# Engineering a nanobody against a MORN repeat variant

The target was a MORN repeat variant from Nocardiopsaceae, possibly one domain of a longer protein. Its binding site lay mainly across β-strands and took in a few loop residues.

Target sequence: MKRVEDTELEYDDYVAFYNGEVYTGEAVELGRNGEVIALTTYERGFEHGPSLEWYPGGQLREEGRVDMSRGAVGVWKTWHKDGTLAAERTFDDHGRMVSDREWDADGNVVKDKEYSPPR

Starting nanobody: QVQLQESGGGLVQPGGSLRLSCAASGFTVILKSMGWFRQAPGKEREFVAASRIYSGRTNYADSVKGRFTISTDNAKNTVYLQMNSLNSGDTAVYYCAAKALGFMRRLRLGNVDYWGQGTQVTVSS

Predicted structure:
């Protein structure tokens, strides 16, 4: 899969372009030391697929998926800097958050919420 | 429910400076970007500046580059806009904006998830 720095992308409205062509591939953001700190996946110019973010130093901070038509989908996870789970958030087929569970760095549940999406 | 509270607007003479603040609270999602838009009377709301929360990467509208600086205090979930060398074209209501998890990280008018109520900046000579 093609990979570019996100600064190399140009946008017309929501659509991403690389060298004048609609972009399909990965776009990364680099930290101060050149490490990848964020990754966004594009399909035909729209965000679609894996979405990842790291702390400086390489520990995974967040992972989830985006659908170009629906936004966030499935289970999104975040981690504390030490690698322990910090949150799990679940999205429905319309990109709406339907659950949100959070843990502090000691592993205690500090939030446990379910949302009843309106019809 | 995310709430964005702006402060720091006011009346200033041309060439003067102001610093806007926006504090985020009550969020049930991870905010990816925060920034500022502005709207002058009779005009469309336009992008001013944005910062990605964790990387600190910034981008600016061409009309404000070199004069405005966006910064963040992540411990306080607060974004700041330092506005220097103000001119009459900067007169507008300034709105804090935020973009959440799971959608485009770049802050654009069409992808803002949460708006503040706005703070007036007036540059008069």
């Amino acid at each position: 899969m093609k990979r570019v720095e996100d600064t190399e992308l140009e946008y017309d409205d929501y659509v991403a372009f690389y060298n004048g062509e609609v972009y399909t591939g990965e776009a990364v953001e680099l930290g101060r030391n050149g490490e990848v700190i964020a990754l966004t996946t594009y399909e035909r110019g729209f965000e679609h697929g894996p979405s990842l973010e790291w702390y400086p130093g390489g520990q995974l901070r967040e992972e989830g998926r985006v659908d170009m038509s629906r936004g966030a989908v499935g289970v999104w996870k975040t981690w504390h800097k030490d690698g322990t789970l910090a949150a799990e958030r679940t999205f429905d087929d319309h990109g709406r958050m339907v659950s949100d569970r959070e843990w502090d760095a000691d592993g205690n549940v500090v939030k446990d919420k379910e949302y009843s999406p309106p019809r | 429910q995310v709430q964005l509270q702006e402060s720091g607007g006011g009346l200033v003479q041309p060439g003067g400076s102001l610093r806007l603040s926006c504090a985020a609270s009550g969020f049930t999602v991870i905010l990816k970007s925060m920034g500022w838009f502005r709207q002058a009377p009779g005009k469309e709301r336009e992008f001013v500046a944005a910062s990605r929360i964790y990387s600190g990467r910034t981008n600016y509208a061409d009309s404000v580059k070199g004069r405005f600086t966006i910064s963040t205090d992540n411990a306080k979930n607060t974004v700041y806009l330092q506005m220097n060398s103000l001119n009459s074209g900067d007169t507008a209501v300034y709105y804090c904006a935020a973009k959440a998890l799971g959608f485009m990280r770049r802050l654009r008018l069409g992808n803002v998830d949460y708006w503040g109520q706005g703070t007036q900046v007036t540059v008069s000579s």

Residues are numbered sequentially along each chain, not by an antibody convention. All structures and effects described here were computed, and none was confirmed by experiment. Each round mutated the parent sequence, meaning the best nanobody up to that point.

## Round 1: Lys32Ile

Computed binding went down with Lys32Ile in CDR1. The mutation replaced a positive charge with a branched hydrocarbon, but neither nanobody could be placed reliably on the target, so contacts could not explain the loss.

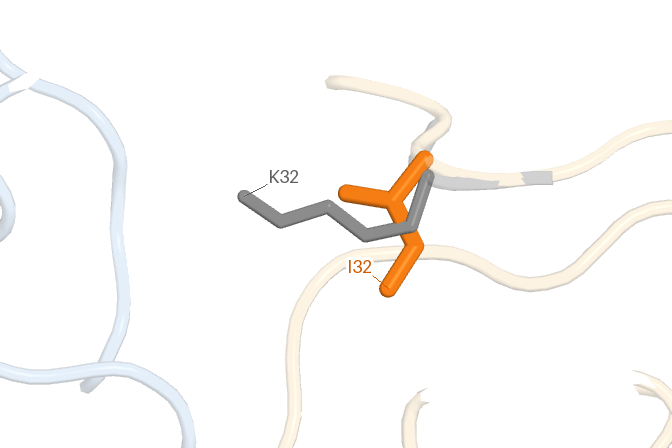
Lys32Ile has no target residue near enough to draw; close-ups show the old side chain in gray, the new in orange and target residues in blue. In every panel, a dashed line is a polar contact in that particular model; the description keeps to bonds found in a majority of the models.

## Round 2: Arg57Ser

Arg57Ser in CDR2 left computed binding about level. The binding mode was as uncertain with a small hydroxyl group as with the long, charged arginine, and the parent sequence stayed unchanged.

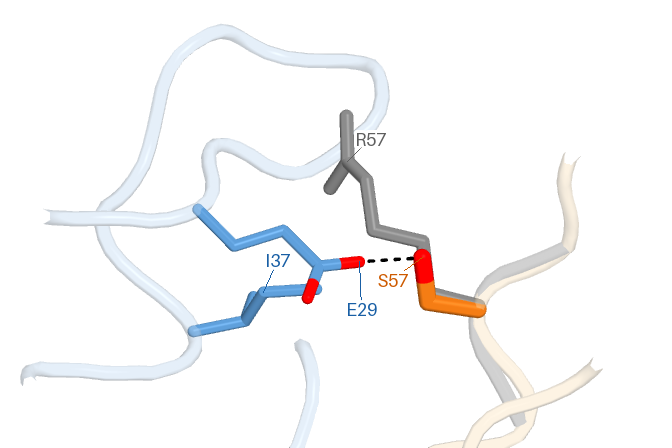
Arg57Ser is shown with target Glu29 and Ile37.

## Round 3: Asn111Pro

Asn111Pro in CDR3 made little difference to computed binding and was not kept. Proline restricts the backbone, but the nanobody still found no well-defined position on the target.

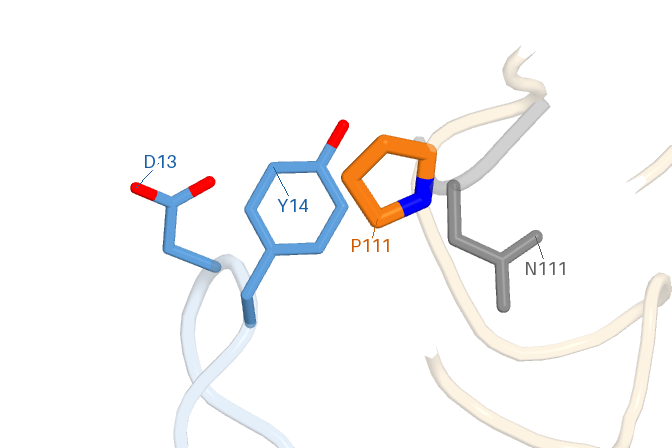
Asn111Pro appears beside target Asp13 and Tyr14.

## Round 4: Phe103Tyr

With Phe103Tyr in CDR3, computed binding went up, and the mutation entered the parent sequence. A credible complex emerged, in which Tyr103 rested against target Val66 and Gly71. Tyrosine keeps an aromatic ring suited to such small nonpolar neighbours and adds a hydroxyl, which may have suited a partly exposed position. No hydrogen bond was identified to explain the gain.

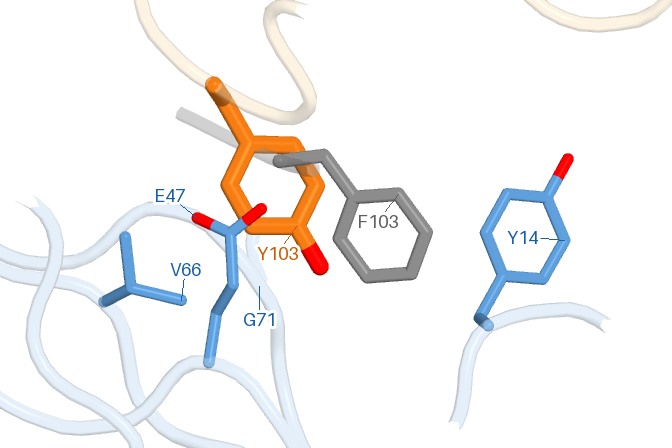
Phe103Tyr is shown among target Tyr14, Glu47, Val66 and Gly71.

## Round 5: Gly102Lys

Gly102Lys in CDR3 sent computed binding sharply down. Gly102 had only grazed target Ser51, Glu53 and Glu62, and with lysine the complex lost its definition. Although the glutamates offered complementary charge, the loop probably lacked room for a side chain or needed glycine's backbone freedom.

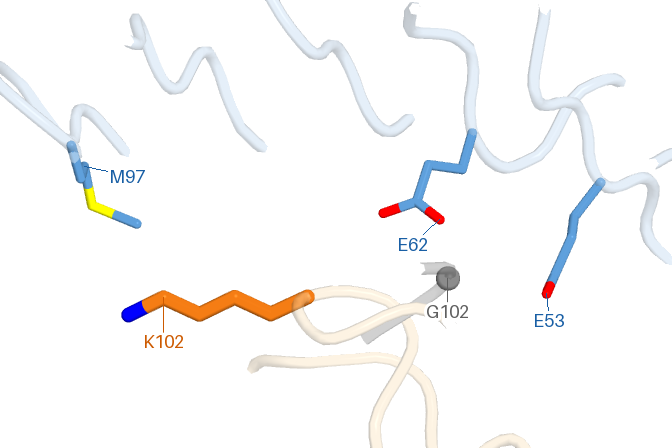
Gly102Lys is overlaid on the parent complex near target Glu53, Glu62 and Met97.

## Round 6: Ser55Met

Computed binding went far down with Ser55Met in CDR2. Ser55 had lain against target Glu29 and hydrogen-bonded to it, whereas the mutant had no dependable placement. Methionine lacks the hydroxyl and may have been too long for the space.

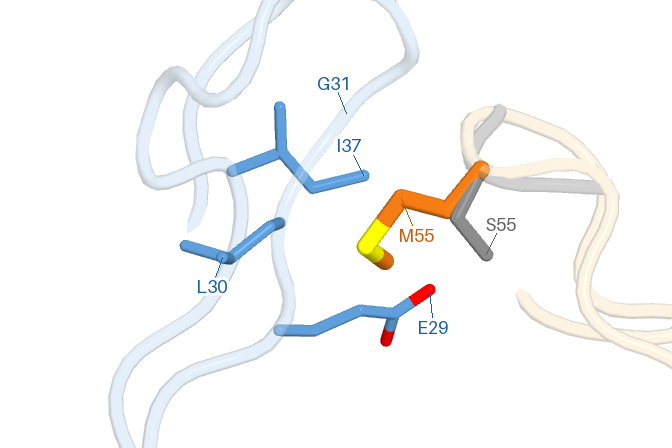
Ser55Met is overlaid on the parent complex beside target Glu29, Leu30, Gly31 and Ile37.

## Round 7: Ser55Arg

Ser55Arg drove computed binding steeply down. In principle, arginine could have replaced serine's hydrogen bond to target Glu29 with a salt bridge, but no reliable complex formed. Since both a neutral and a positive long side chain had failed, bulk was the likelier problem.

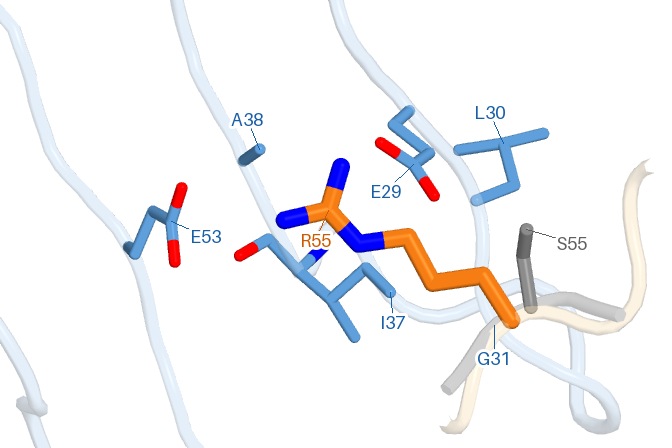
Ser55Arg is overlaid on the parent complex with target residues including Glu29, Ile37 and Glu53.

## Round 8: Ile30Leu

Ile30Leu in CDR1 sent computed binding sharply up and joined Tyr103 in the parent sequence. Ile30 had touched target Arg61, while Leu30 lay against target Thr78. Nearby, binder Phe27 gained contacts with target His80, Ala86 and Glu102. Moving the side-chain branch one carbon away from the backbone apparently let CDR1 settle with its aromatic ring on the target.

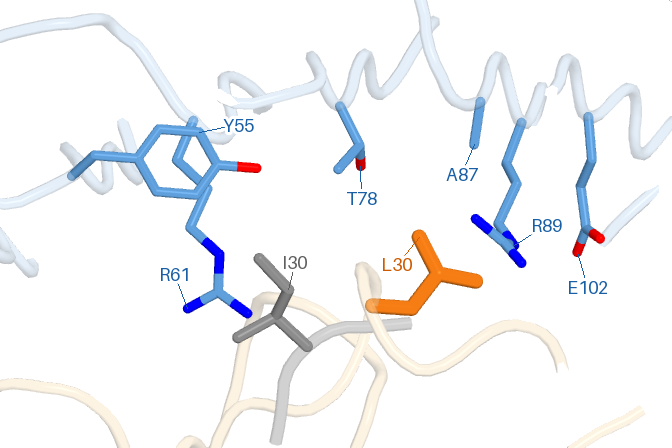
Ile30Leu is shown with target residues including Tyr55, Arg61 and Thr78.

## Round 9: Ser55Met + Arg105Ile

With Ser55Met + Arg105Ile, computed binding went far down. In CDR3, Arg105 had formed a salt bridge with target Glu53 and hydrogen bonds to target Thr40, Ser51 and the Leu52 backbone, while Ser55 had bonded to target Glu29. The mutant adopted a different orientation, with Met55 against target Glu53 and Ile105 against target Glu29. Nonpolar side chains are poor partners for carboxylates, but the effects of the two mutations could not be separated.

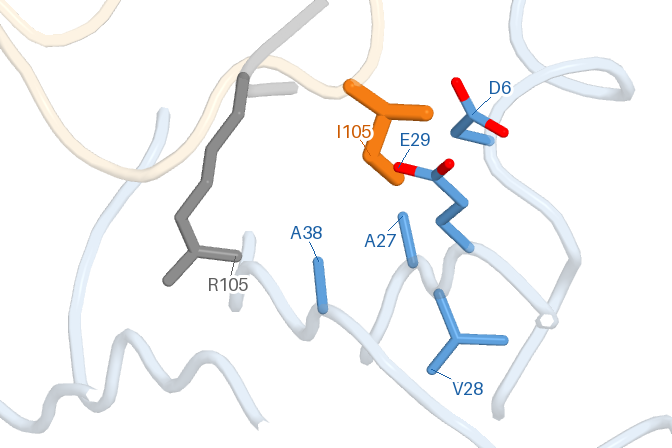
Arg105Ile is shown in the mutant's orientation with target residues including Asp6, Glu29 and Ala38.

## Round 10: Arg108Tyr

Arg108Tyr in CDR3 brought computed binding down heavily. Both side chains touched target Tyr14, but the nanobody shifted. Binder Met104 gained contact with target Glu47, while binder Phe27 lost target His80, Ala86 and Glu102. The cost therefore seemed to arise in CDR1, away from the mutation.

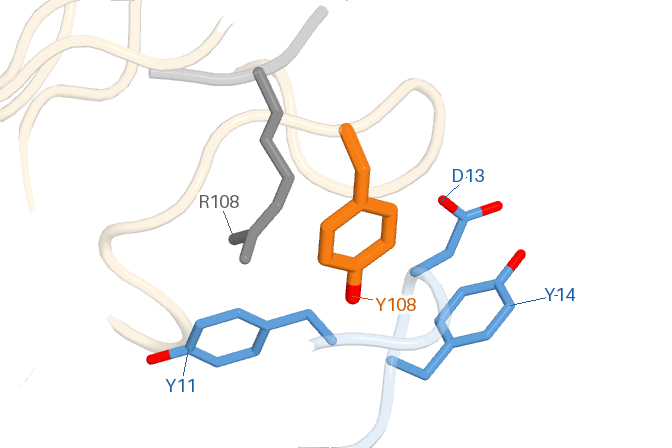
Arg108Tyr appears with target Tyr11, Asp13 and Tyr14.

## Round 11: Leu30Met

Computed binding went down with Leu30Met in CDR1. Leucine's contact with target Thr78 passed to binder Val29, and Met30 made a backbone hydrogen bond to target Arg61. Binder Phe27 again lost target His80, Ala86 and Glu102, suggesting that flexible methionine positioned the loop less well.

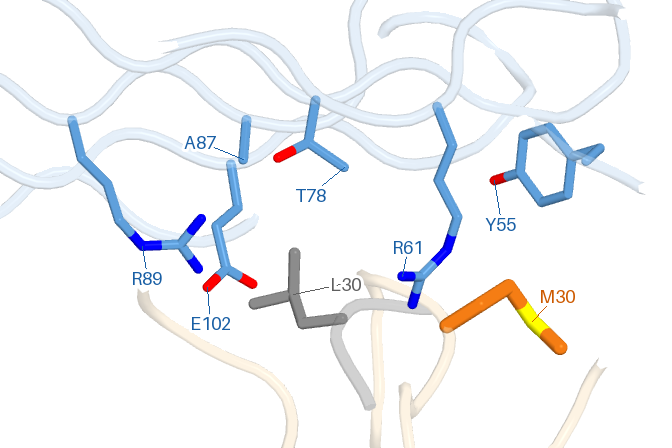
Leu30Met is shown with target residues including Arg61, Thr78 and Glu102.

## Round 12: Lys32Arg

Lys32Arg in CDR1 moved computed binding up and was carried forward. Lys32 had formed salt bridges with target Glu53 and Glu62, whereas Arg32 paired with target Glu29 and Glu53. Its broad guanidinium group may have spanned this acidic patch better.

The neighbours also adjusted. Binder Ser55 exchanged its contacts with target Glu29 for a backbone hydrogen bond to the target's own Arg32, and binder Arg57 settled against target Glu29. The gain came even though binder Phe27 left target His80 and binder Arg52 approached the like-charged target Arg61.

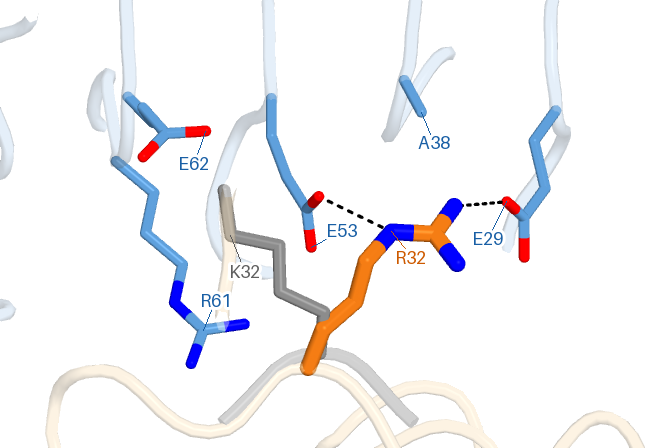
Lys32Arg is shown among target Glu29, Ala38, Glu53, Arg61 and Glu62.

## Round 13: Leu30Val

With Leu30Val in CDR1, computed binding went sharply down. Valine gave up the contact with target Thr78 and only brushed target Arg89 and Met97. Binder Phe27 lost target Trp103, and binder Ser55 lost its bond to target Arg32, although binder Arg105 gained a salt bridge to target Glu53. Like isoleucine, valine branches next to the backbone, a shape this position seemed to disfavor.

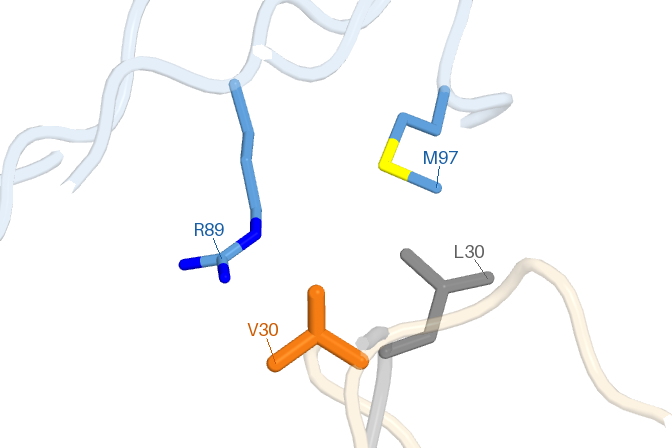
Leu30Val is shown in the mutant complex with target Arg89 and Met97.

## Round 14: Arg32Leu + Ser55Asp

Arg32Leu + Ser55Asp took computed binding far down. Binder Arg32's salt bridges to target Glu29 and Glu53 disappeared, as did Ser55's backbone bond. In a new orientation, Leu32 and Asp55 merely skimmed target Met97 and Arg89, respectively. Removing a positive charge and adding a negative one plausibly spoiled the match to the acidic patch, though neither mutation was tested alone.

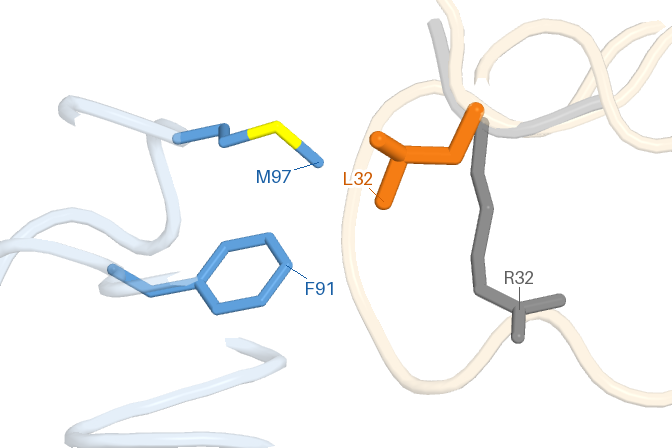
Arg32Leu is shown in the mutant's orientation with target Phe91 and Met97.

## Round 15: Arg57Asn + Arg105Lys

Computed binding went up with Arg57Asn + Arg105Lys, and both entered the parent sequence. In CDR2, Asn57 traded arginine's salt bridges with target Asp6 and Glu29 for a hydrogen bond to the backbone of target Leu30. In CDR3, Lys105 kept the hydrogen bonds to target Thr40 and Ser51, lost those to the target backbone at Leu39 and Leu52, and formed a salt bridge with target Glu53. Binder Arg32 also drew against that glutamate. The positive charges may have been better distributed, but neither mutation could be credited alone.

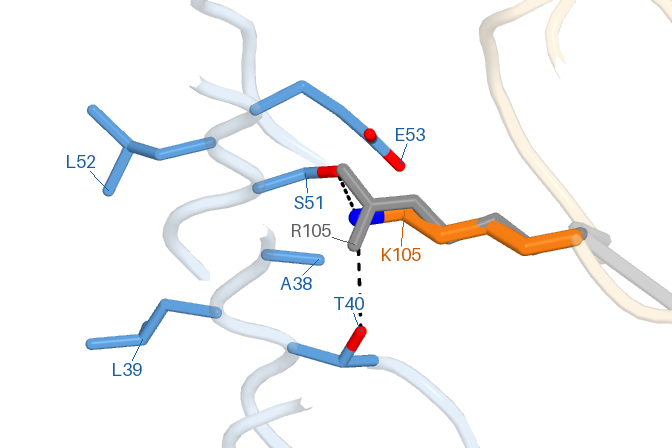
Arg105Lys is shown with target residues including Thr40, Ser51 and Glu53.

## Round 16: Val29Leu + Arg106Lys

Val29Leu + Arg106Lys sent computed binding steeply down. In CDR1, Val29 had touched target His80 and made a backbone hydrogen bond to target Arg61, while in CDR3 Arg106 had lain against target Tyr11. Both mutations were conservative, yet the mutant could not be placed reliably, leaving the cause unresolved.

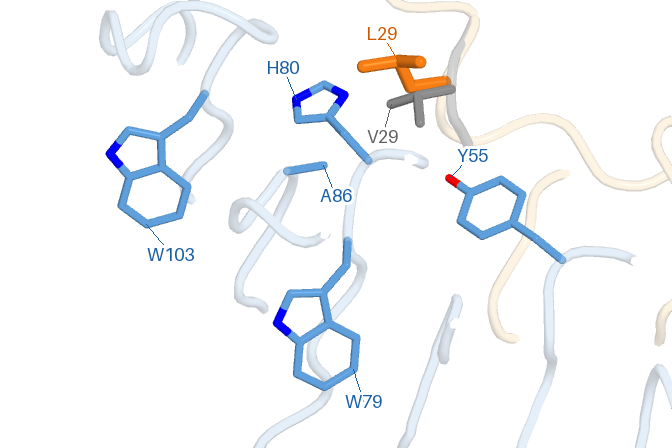
Val29Leu is overlaid on the parent complex with target Tyr55, Trp79, His80, Ala86 and Trp103.

## The resulting design

The best nanobody came from round 15 and carried Ile30Leu + Lys32Arg + Arg57Asn + Phe103Tyr + Arg105Lys. Its computed binding was far above that of the start, and its interface was confidently predicted.

Final nanobody: QVQLQESGGGLVQPGGSLRLSCAASGFTVLLRSMGWFRQAPGKEREFVAASRIYSGNTNYADSVKGRFTISTDNAKNTVYLQMNSLNSGDTAVYYCAAKALGYMKRLRLGNVDYWGQGTQVTVSS

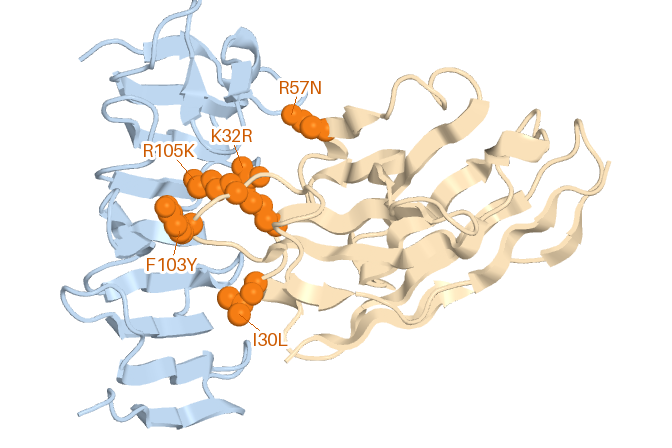
The final complex shows the target in pale blue and the binder in pale orange, with mutated side chains as orange spheres.

## What the predictions favored

At the target's acidic patch, Glu29 and Glu53, the predictions favored positive side chains: binder Arg32, Arg52 and Lys105, the last also hydrogen-bonding to target Thr40 and Ser51. Charge was dispensable at binder position 57, where asparagine bonded to the target backbone.

Elsewhere, shape appeared to matter most. Leucine at binder position 30 met target Thr78 and seemed to seat binder Phe27 against target Ala86, Glu102, Trp103 and Val110. In CDR3, tyrosine was preferred to phenylalanine at position 103, against target Val66 and Gly71, and binder Leu101, Met104 and Arg106 added further contact.

The predictions disfavored long side chains in place of binder Gly102 or Ser55, β-branched residues or methionine at position 30, and tyrosine at 108. Variants with a hydrocarbon side chain at 32 or 105 also fared poorly, as did the paired changes at 29 and 106. Overall, they favored a binder that placed positive charges on the glutamates, kept positions 55 and 102 small, and held CDR1's aromatic ring against the target.